User: The target is the archaeal large ribosomal subunit protein eL18.

Target sequence: MARKKRVNQALYDASIKLRILGKKGGGKIWTVLADMLLLPKRRRVCVNVLKINRETSPGETVAVAGKVLGNGSIDHPVTVSAYSFSSAARRKILDAGGRCISLEELAKENPKGSNIRVIR

Starting binder: SREEELLAVLEKLYQKYKRTGDERIKEDFLRNLIFLGRKYKGPRAVAVYQKYKAEFPAEVAAAQ

Backbone model:
């Protein structure tokens, strides 16, 4: 048990930061995202750019409590916030005029969590 | 269409920037504007791009 906790140190730290920011800003979404980050490995969120493209319109902001992968294409600007991005996902999002930021950065920008779509 | 959606987003961001003066909204607006000019070459998109470029010439130049 302790060895698994050490393996997840970065993920745990990210979850704690989100909880603190959620309590400060009043946005319940940050607590929800923090809980999702701590899901067992087999249940962790993993989303391809194809799903983001399908589920969003230009100028939207999305949050993914997990990894964003590069399968598919994205053809419009989206601000994508996630725990991590593959290099392909980051390139595709940026090429489409979007933005890639951490969940912590988004929580600082938008503490209430308004107008954020959670994709899982 | 994606072009029509982007034009609506630009108008919304522009009005929000004018109301608030929020520099992050201006940055979002400019990012979407640059994408419009790069992606869409139809007469409406070109006209909108040129209109906003005329208001933000230094910012558009710096982004290219």
């Amino acid at each position: 048990m302790a060895r698994k906790k050490r393996v997840n140190q970065a993920l745990y730290d990210a979850s704690i930061k989100l909880r603190i920011l959620g309590k400060k800003g009043g946005g319940k979404i940050w607590t929800v995202l923090a809980d999702m980050l701590l899901l067992p490995k087999r249940r962790r969120v993993c989303v391809n750019v194809l799903k983001i493209n399908r589920e969003t319109s230009p100028g939207e902001t999305v949050a993914v409590a997990g990894k964003v992968l590069g399968n598919g294409s994205i053809d419009h600007p989206v601000t994508v916030s996630a725990y991590s991005f593959s290099s392909a996902a980051r390139r595709k999002i940026l090429d489409a005029g979007g933005r890639c930021i951490s969940l912590e950065e988004l929580a600082k920008e938008n503490p209430k969590g308004s107008n954020i779509r959670v994709i899982r | 269409s994606r072009e029509e959606e982007l034009l609506a987003v630009l108008e919304k961001l522009y009005q929000k920037y004018k109301r608030t003066g929020d520099e992050r909204i201006k940055e979002d607006f400019l990012r979407n504007l640059i994408f419009l000019g790069r992606k869409y070459k139809g007469p409406r998109a070109v006209a909108v791009y040129q209109k906003y470029k005329a208001e933000f010439p230094a910012e558009v130049a710096a982004a290219q």

All binding outcomes here are predictions drawn from computed models of the complex, not measurements.

Evaluate how F35A affects the starting binder.

Expert: It probably underperforms by a wide margin. Phe35, on the binder's second helix, rests against target His76, Pro77, Ala96 and Gly97. With alanine, no reliable complex emerges, suggesting that the ring's broad nonpolar surface anchors the binder.

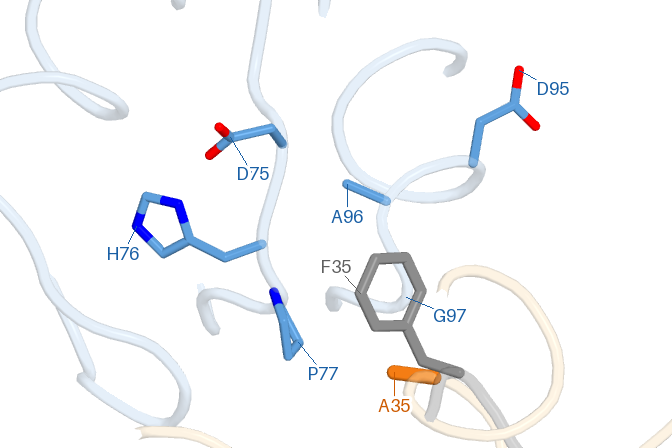
F35A near target His76, Pro77, Ala96 and Gly97, with the old side chain gray, the new one orange and target residues blue. The close-ups each come from a single predicted structure, whose polar contacts are dashed; only those that persist from model to model count as bonds in the text.

User: Label the E5Q mutant as gain, loss or neutral for binding.

Expert: Neutral, as predicted. Binder Glu5, on the first helix, lies against target Pro58. Glutamine keeps that contact and adds a hydrogen bond to target Ser57, without apparent benefit. The starting design stays.

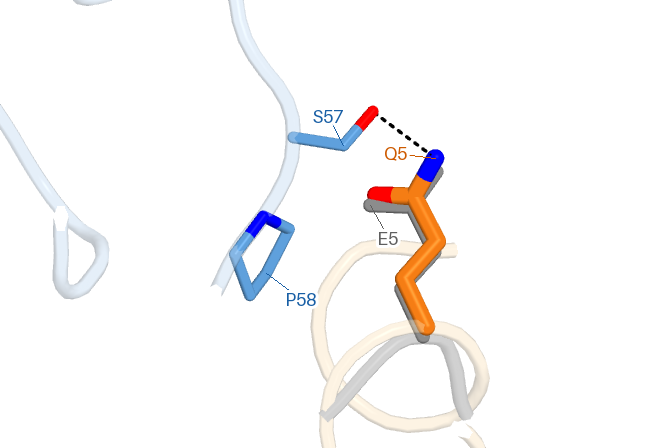
E5Q beside target Ser57 and Pro58.

User: What does F35L do to affinity?

Expert: It is predicted to lower it sharply, and the binder finds no dependable placement. Leucine is hydrophobic but lacks the flat ring that meets target His76 and Pro77, so greasiness alone seems insufficient.

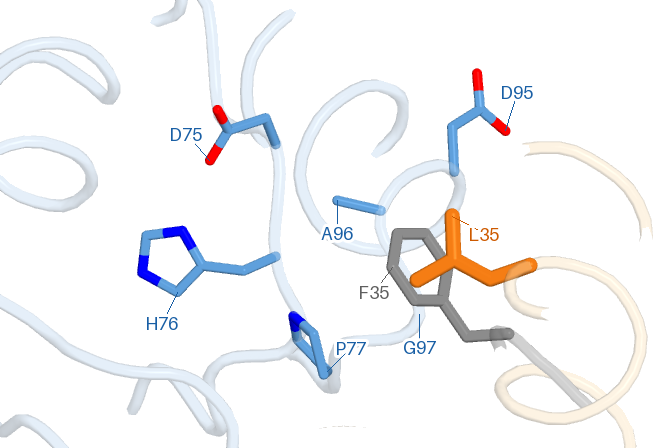
F35L near target His76, Pro77, Ala96 and Gly97.

User: I'm tempted to drop V9L. Would that mean missing a better binder?

Expert: Yes, keep it; it is expected to bind better. Val9, on the binder's first helix, only grazes target Pro58 and Gly59. The longer leucine settles against both, plausibly filling a gap. This becomes the best design so far.

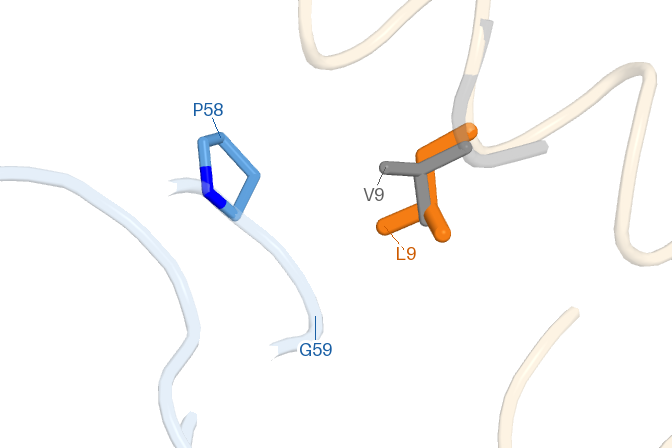
V9L beside target Pro58 and Gly59.

User: How does R2S compare with the best design so far?

Expert: It probably does far worse. Binder Arg2, on the first helix, hydrogen-bonds to target His76 and the backbones of Asn53 and Thr56, forms a salt bridge with Asp75, and touches Pro58. Serine has neither the reach nor the charge for this network, which likely explains why no credible complex forms.

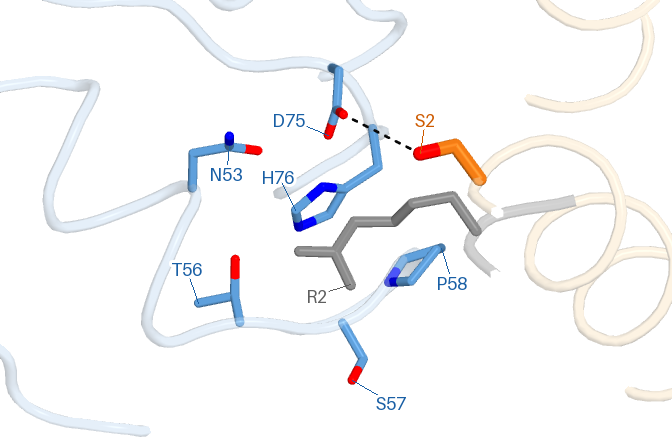
R2S near target Asn53, Thr56, Asp75 and His76.

User: Is E5Q with E59D a gain, a loss or neutral?

Expert: The prediction is neutral. Binder residue 5 touches target Pro58 as either glutamate or glutamine, while residue 59, on the binder's fourth helix, makes no lasting target contact in either form. Neither change is kept.

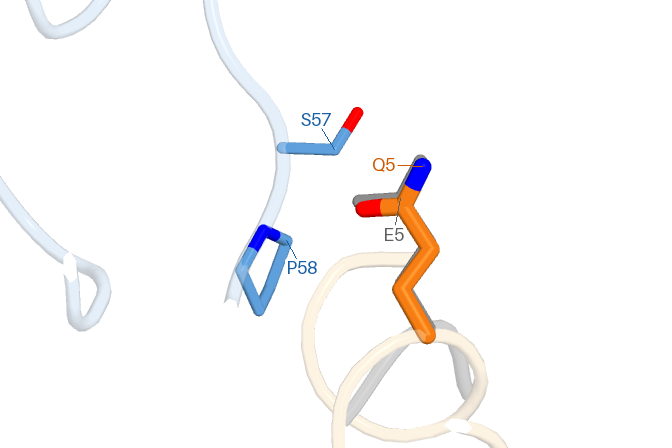
E5Q beside target Ser57 and Pro58.

User: What do F35Y and R38S together do to affinity?

Expert: They lower predicted affinity. Binder Tyr35 retains the ring's contacts and adds a hydrogen bond to the backbone of target Asp75. Further along that helix, Ser38 loses the arginine's hydrogen bond to the backbone of target Asp95. That loss may outweigh the new bond, or the hydroxyl may fit poorly; the pair can't tell us which.

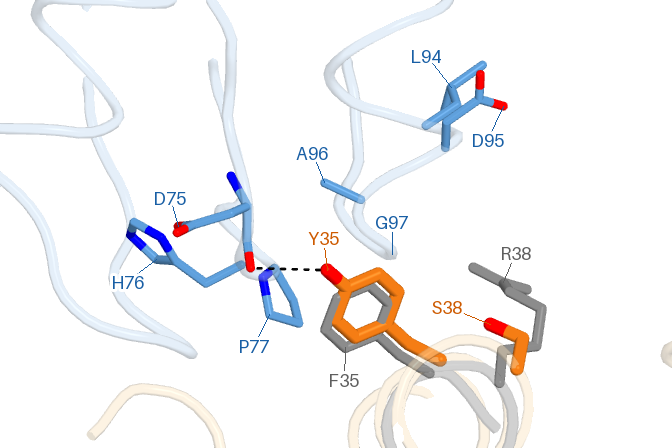
F35Y and R38S near target Asp75, His76, Pro77 and Asp95.

User: Would I miss a better binder by skipping F35I?

Expert: No, skip it; modelled binding declines steeply, with no trustworthy placement. Like leucine, branched isoleucine probably cannot reproduce the ring's fit against target His76, Pro77, Ala96 and Gly97.

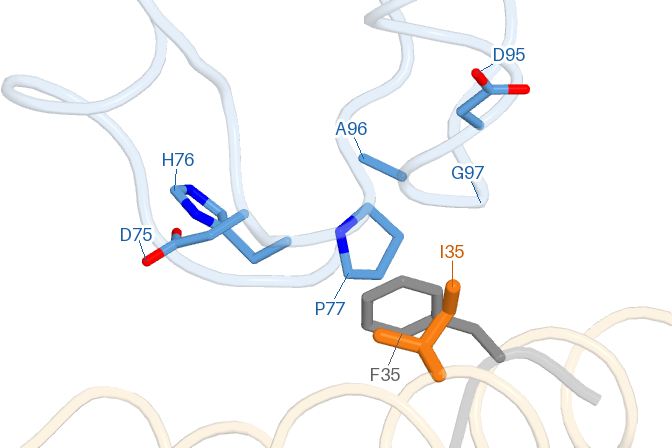
F35I near target His76, Pro77, Ala96 and Gly97.

User: Evaluate R24M with R31F against the best design so far.

Expert: This mutant probably falls far short, and its placement is unresolved. On the binder's second helix, Arg24 only brushes target Glu109, whereas Arg31 hydrogen-bonds to the backbone of target Gly97 and lies against Arg99, despite their like charges. Phenylalanine's side chain cannot donate that bond, a plausible cause, though neither change is isolated.

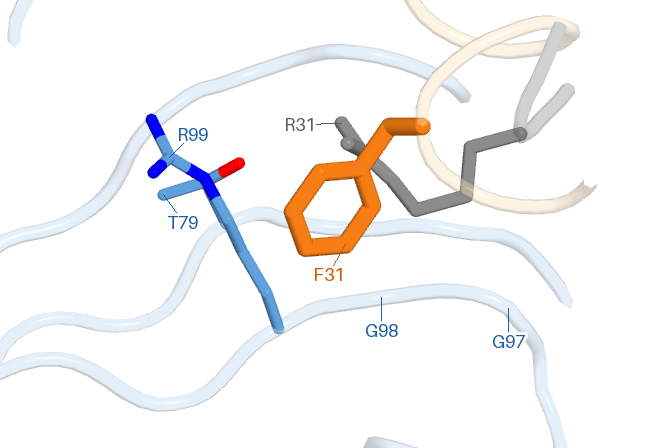
R31F near target Gly97, Gly98 and Arg99.

User: How would you label L9I with R24N?

Expert: A large predicted loss, with no convincing complex. Isoleucine branches nearer the backbone than binder Leu9 and may fit target Pro58 and Gly59 less well. Asparagine removes binder Arg24's charge near target Glu109. Either could contribute.

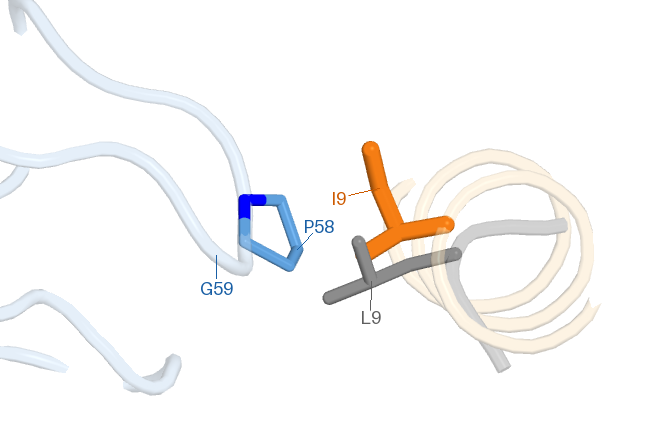
L9I beside target Pro58 and Gly59.

User: What happens to affinity with N32Y and I34R?

Expert: It is predicted to rise greatly. On the binder's second helix, Asn32 touches only target Pro77, while tyrosine spans Pro77 and Gly59, although binder Leu9 gives up its Gly59 contact. Binder residue 34 has no persistent target contact before or after. Wider coverage by the ring is a reasonable explanation, but the credit belongs to the pair. Both join V9L in the best design so far.

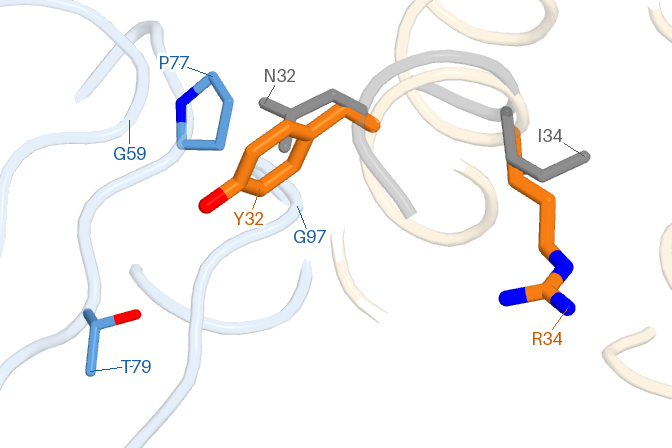
N32Y and I34R with target Gly59 and Pro77.

User: If I drop R31Q, do I miss an improvement?

Expert: No, binding is expected to decline. Binder Gln31 keeps the hydrogen bond to target Gly97 and adds one to the Gly98 backbone, but loses contact with Arg99. Arginine's long reach may be worth more than the extra bond and the relief from like charges.

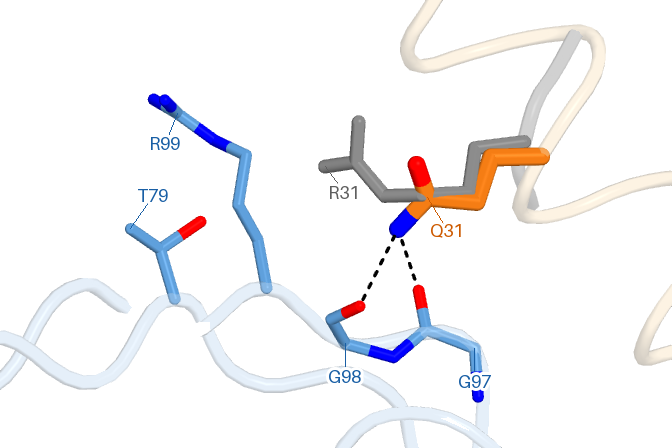
R31Q beside target Gly97, Gly98 and Arg99.

User: Assess R24H against the best design so far.

Expert: It probably matches it. Histidine loses binder Arg24's faint contact with target Glu109, which appears to contribute little. Arg24 stays.

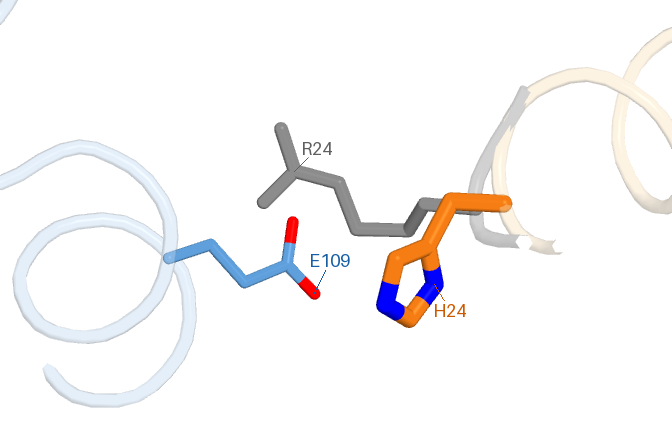
R24H near target Glu109.

User: Gain, loss or neutral for Y32F?

Expert: A large loss in the predictions. The binder shifts, and its ring at 32 moves from target Gly59 and Pro77 to Pro58, His76 and Pro77. Binder Leu6 and Phe35 gain contact with target Asp75, but binder Arg2 loses Pro58 and its hydrogen bonds to target Asn53 and Thr56. The hydroxyl seems to help position the binder, though no hydrogen bond from it appears to explain how.

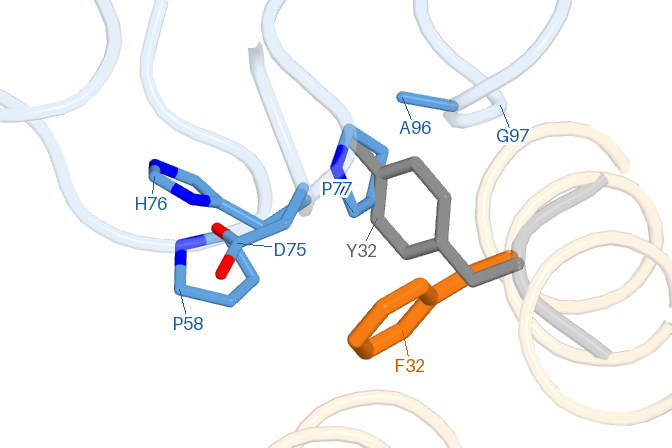
Y32F near target Pro58, His76 and Pro77, with the old binder laid onto the new pose.

User: How does F35W affect affinity?

Expert: It lowers computed affinity sharply. Tryptophan keeps most of binder Phe35's contacts but loses one that the ring now makes with target Asp95. Binder Arg2 also sits less snugly against target Asp75, and binder Leu6 loses target Pro77. The larger ring may disturb how the first helix seats.

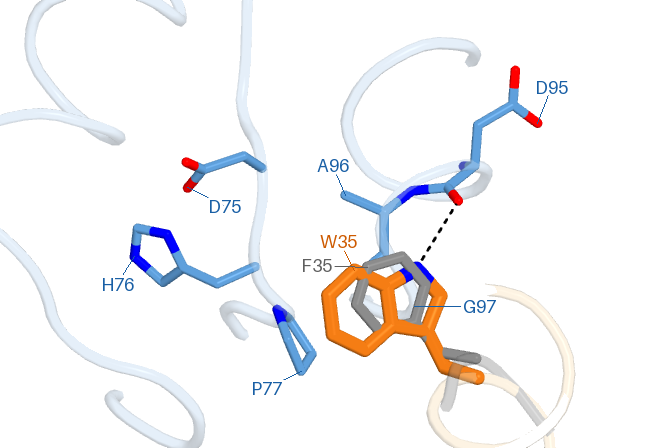
F35W near target His76, Pro77, Asp95 and Gly97.

User: I'm tempted to drop R31Q with F35R. Would I miss a better binder?

Expert: No, predicted binding falls steeply, and no reliable complex emerges. R31Q alone is a milder setback, so the added damage probably comes from replacing binder Phe35's ring with a flexible, charged chain beside target Pro77 and Ala96.

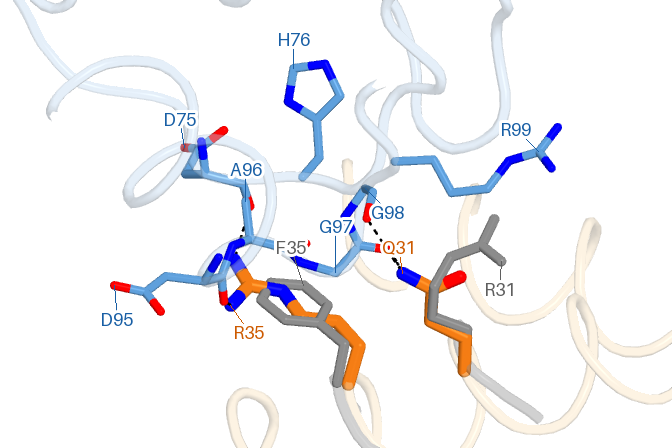
R31Q and F35R near target His76, Ala96, Gly97 and Arg99.

User: Which design is best overall, and what does this target want?

Expert: The best carries V9L, N32Y and I34R, and is predicted to bind far better than the start.

Final binder: SREEELLALLEKLYQKYKRTGDERIKEDFLRYLRFLGRKYKGPRAVAVYQKYKAEFPAEVAAAQ

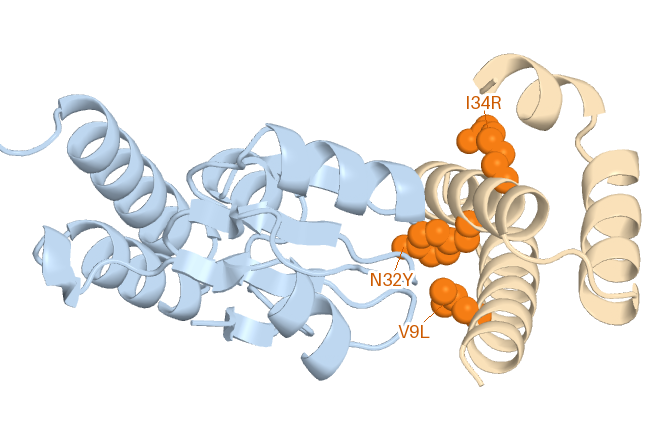
The final complex, with the target pale blue, the binder pale orange and side chains that differ from the start as orange spheres.

The predictions favor closely fitted side chains over target Pro58, Gly59, His76, Pro77 and Gly97. On the binder, that means phenylalanine at 35, tyrosine at 32 and leucine rather than valine at 9. They also favor long hydrogen-bond donors: binder Arg2 for target Asp75, His76 and the Asn53 and Thr56 backbones, and binder Arg31 for target Gly97. Binder Arg38 reaches the target's Asp95 backbone, though its separate value is untested, as is that of binder Arg34.

Binder positions 5, 24 and 59 tolerate some substitution. The models argue against aliphatic, charged or oversized side chains at 35, removing the hydroxyl at 32, and shortening the arginines at 2 and 31. An extra hydrogen bond alone does not ensure better predicted binding.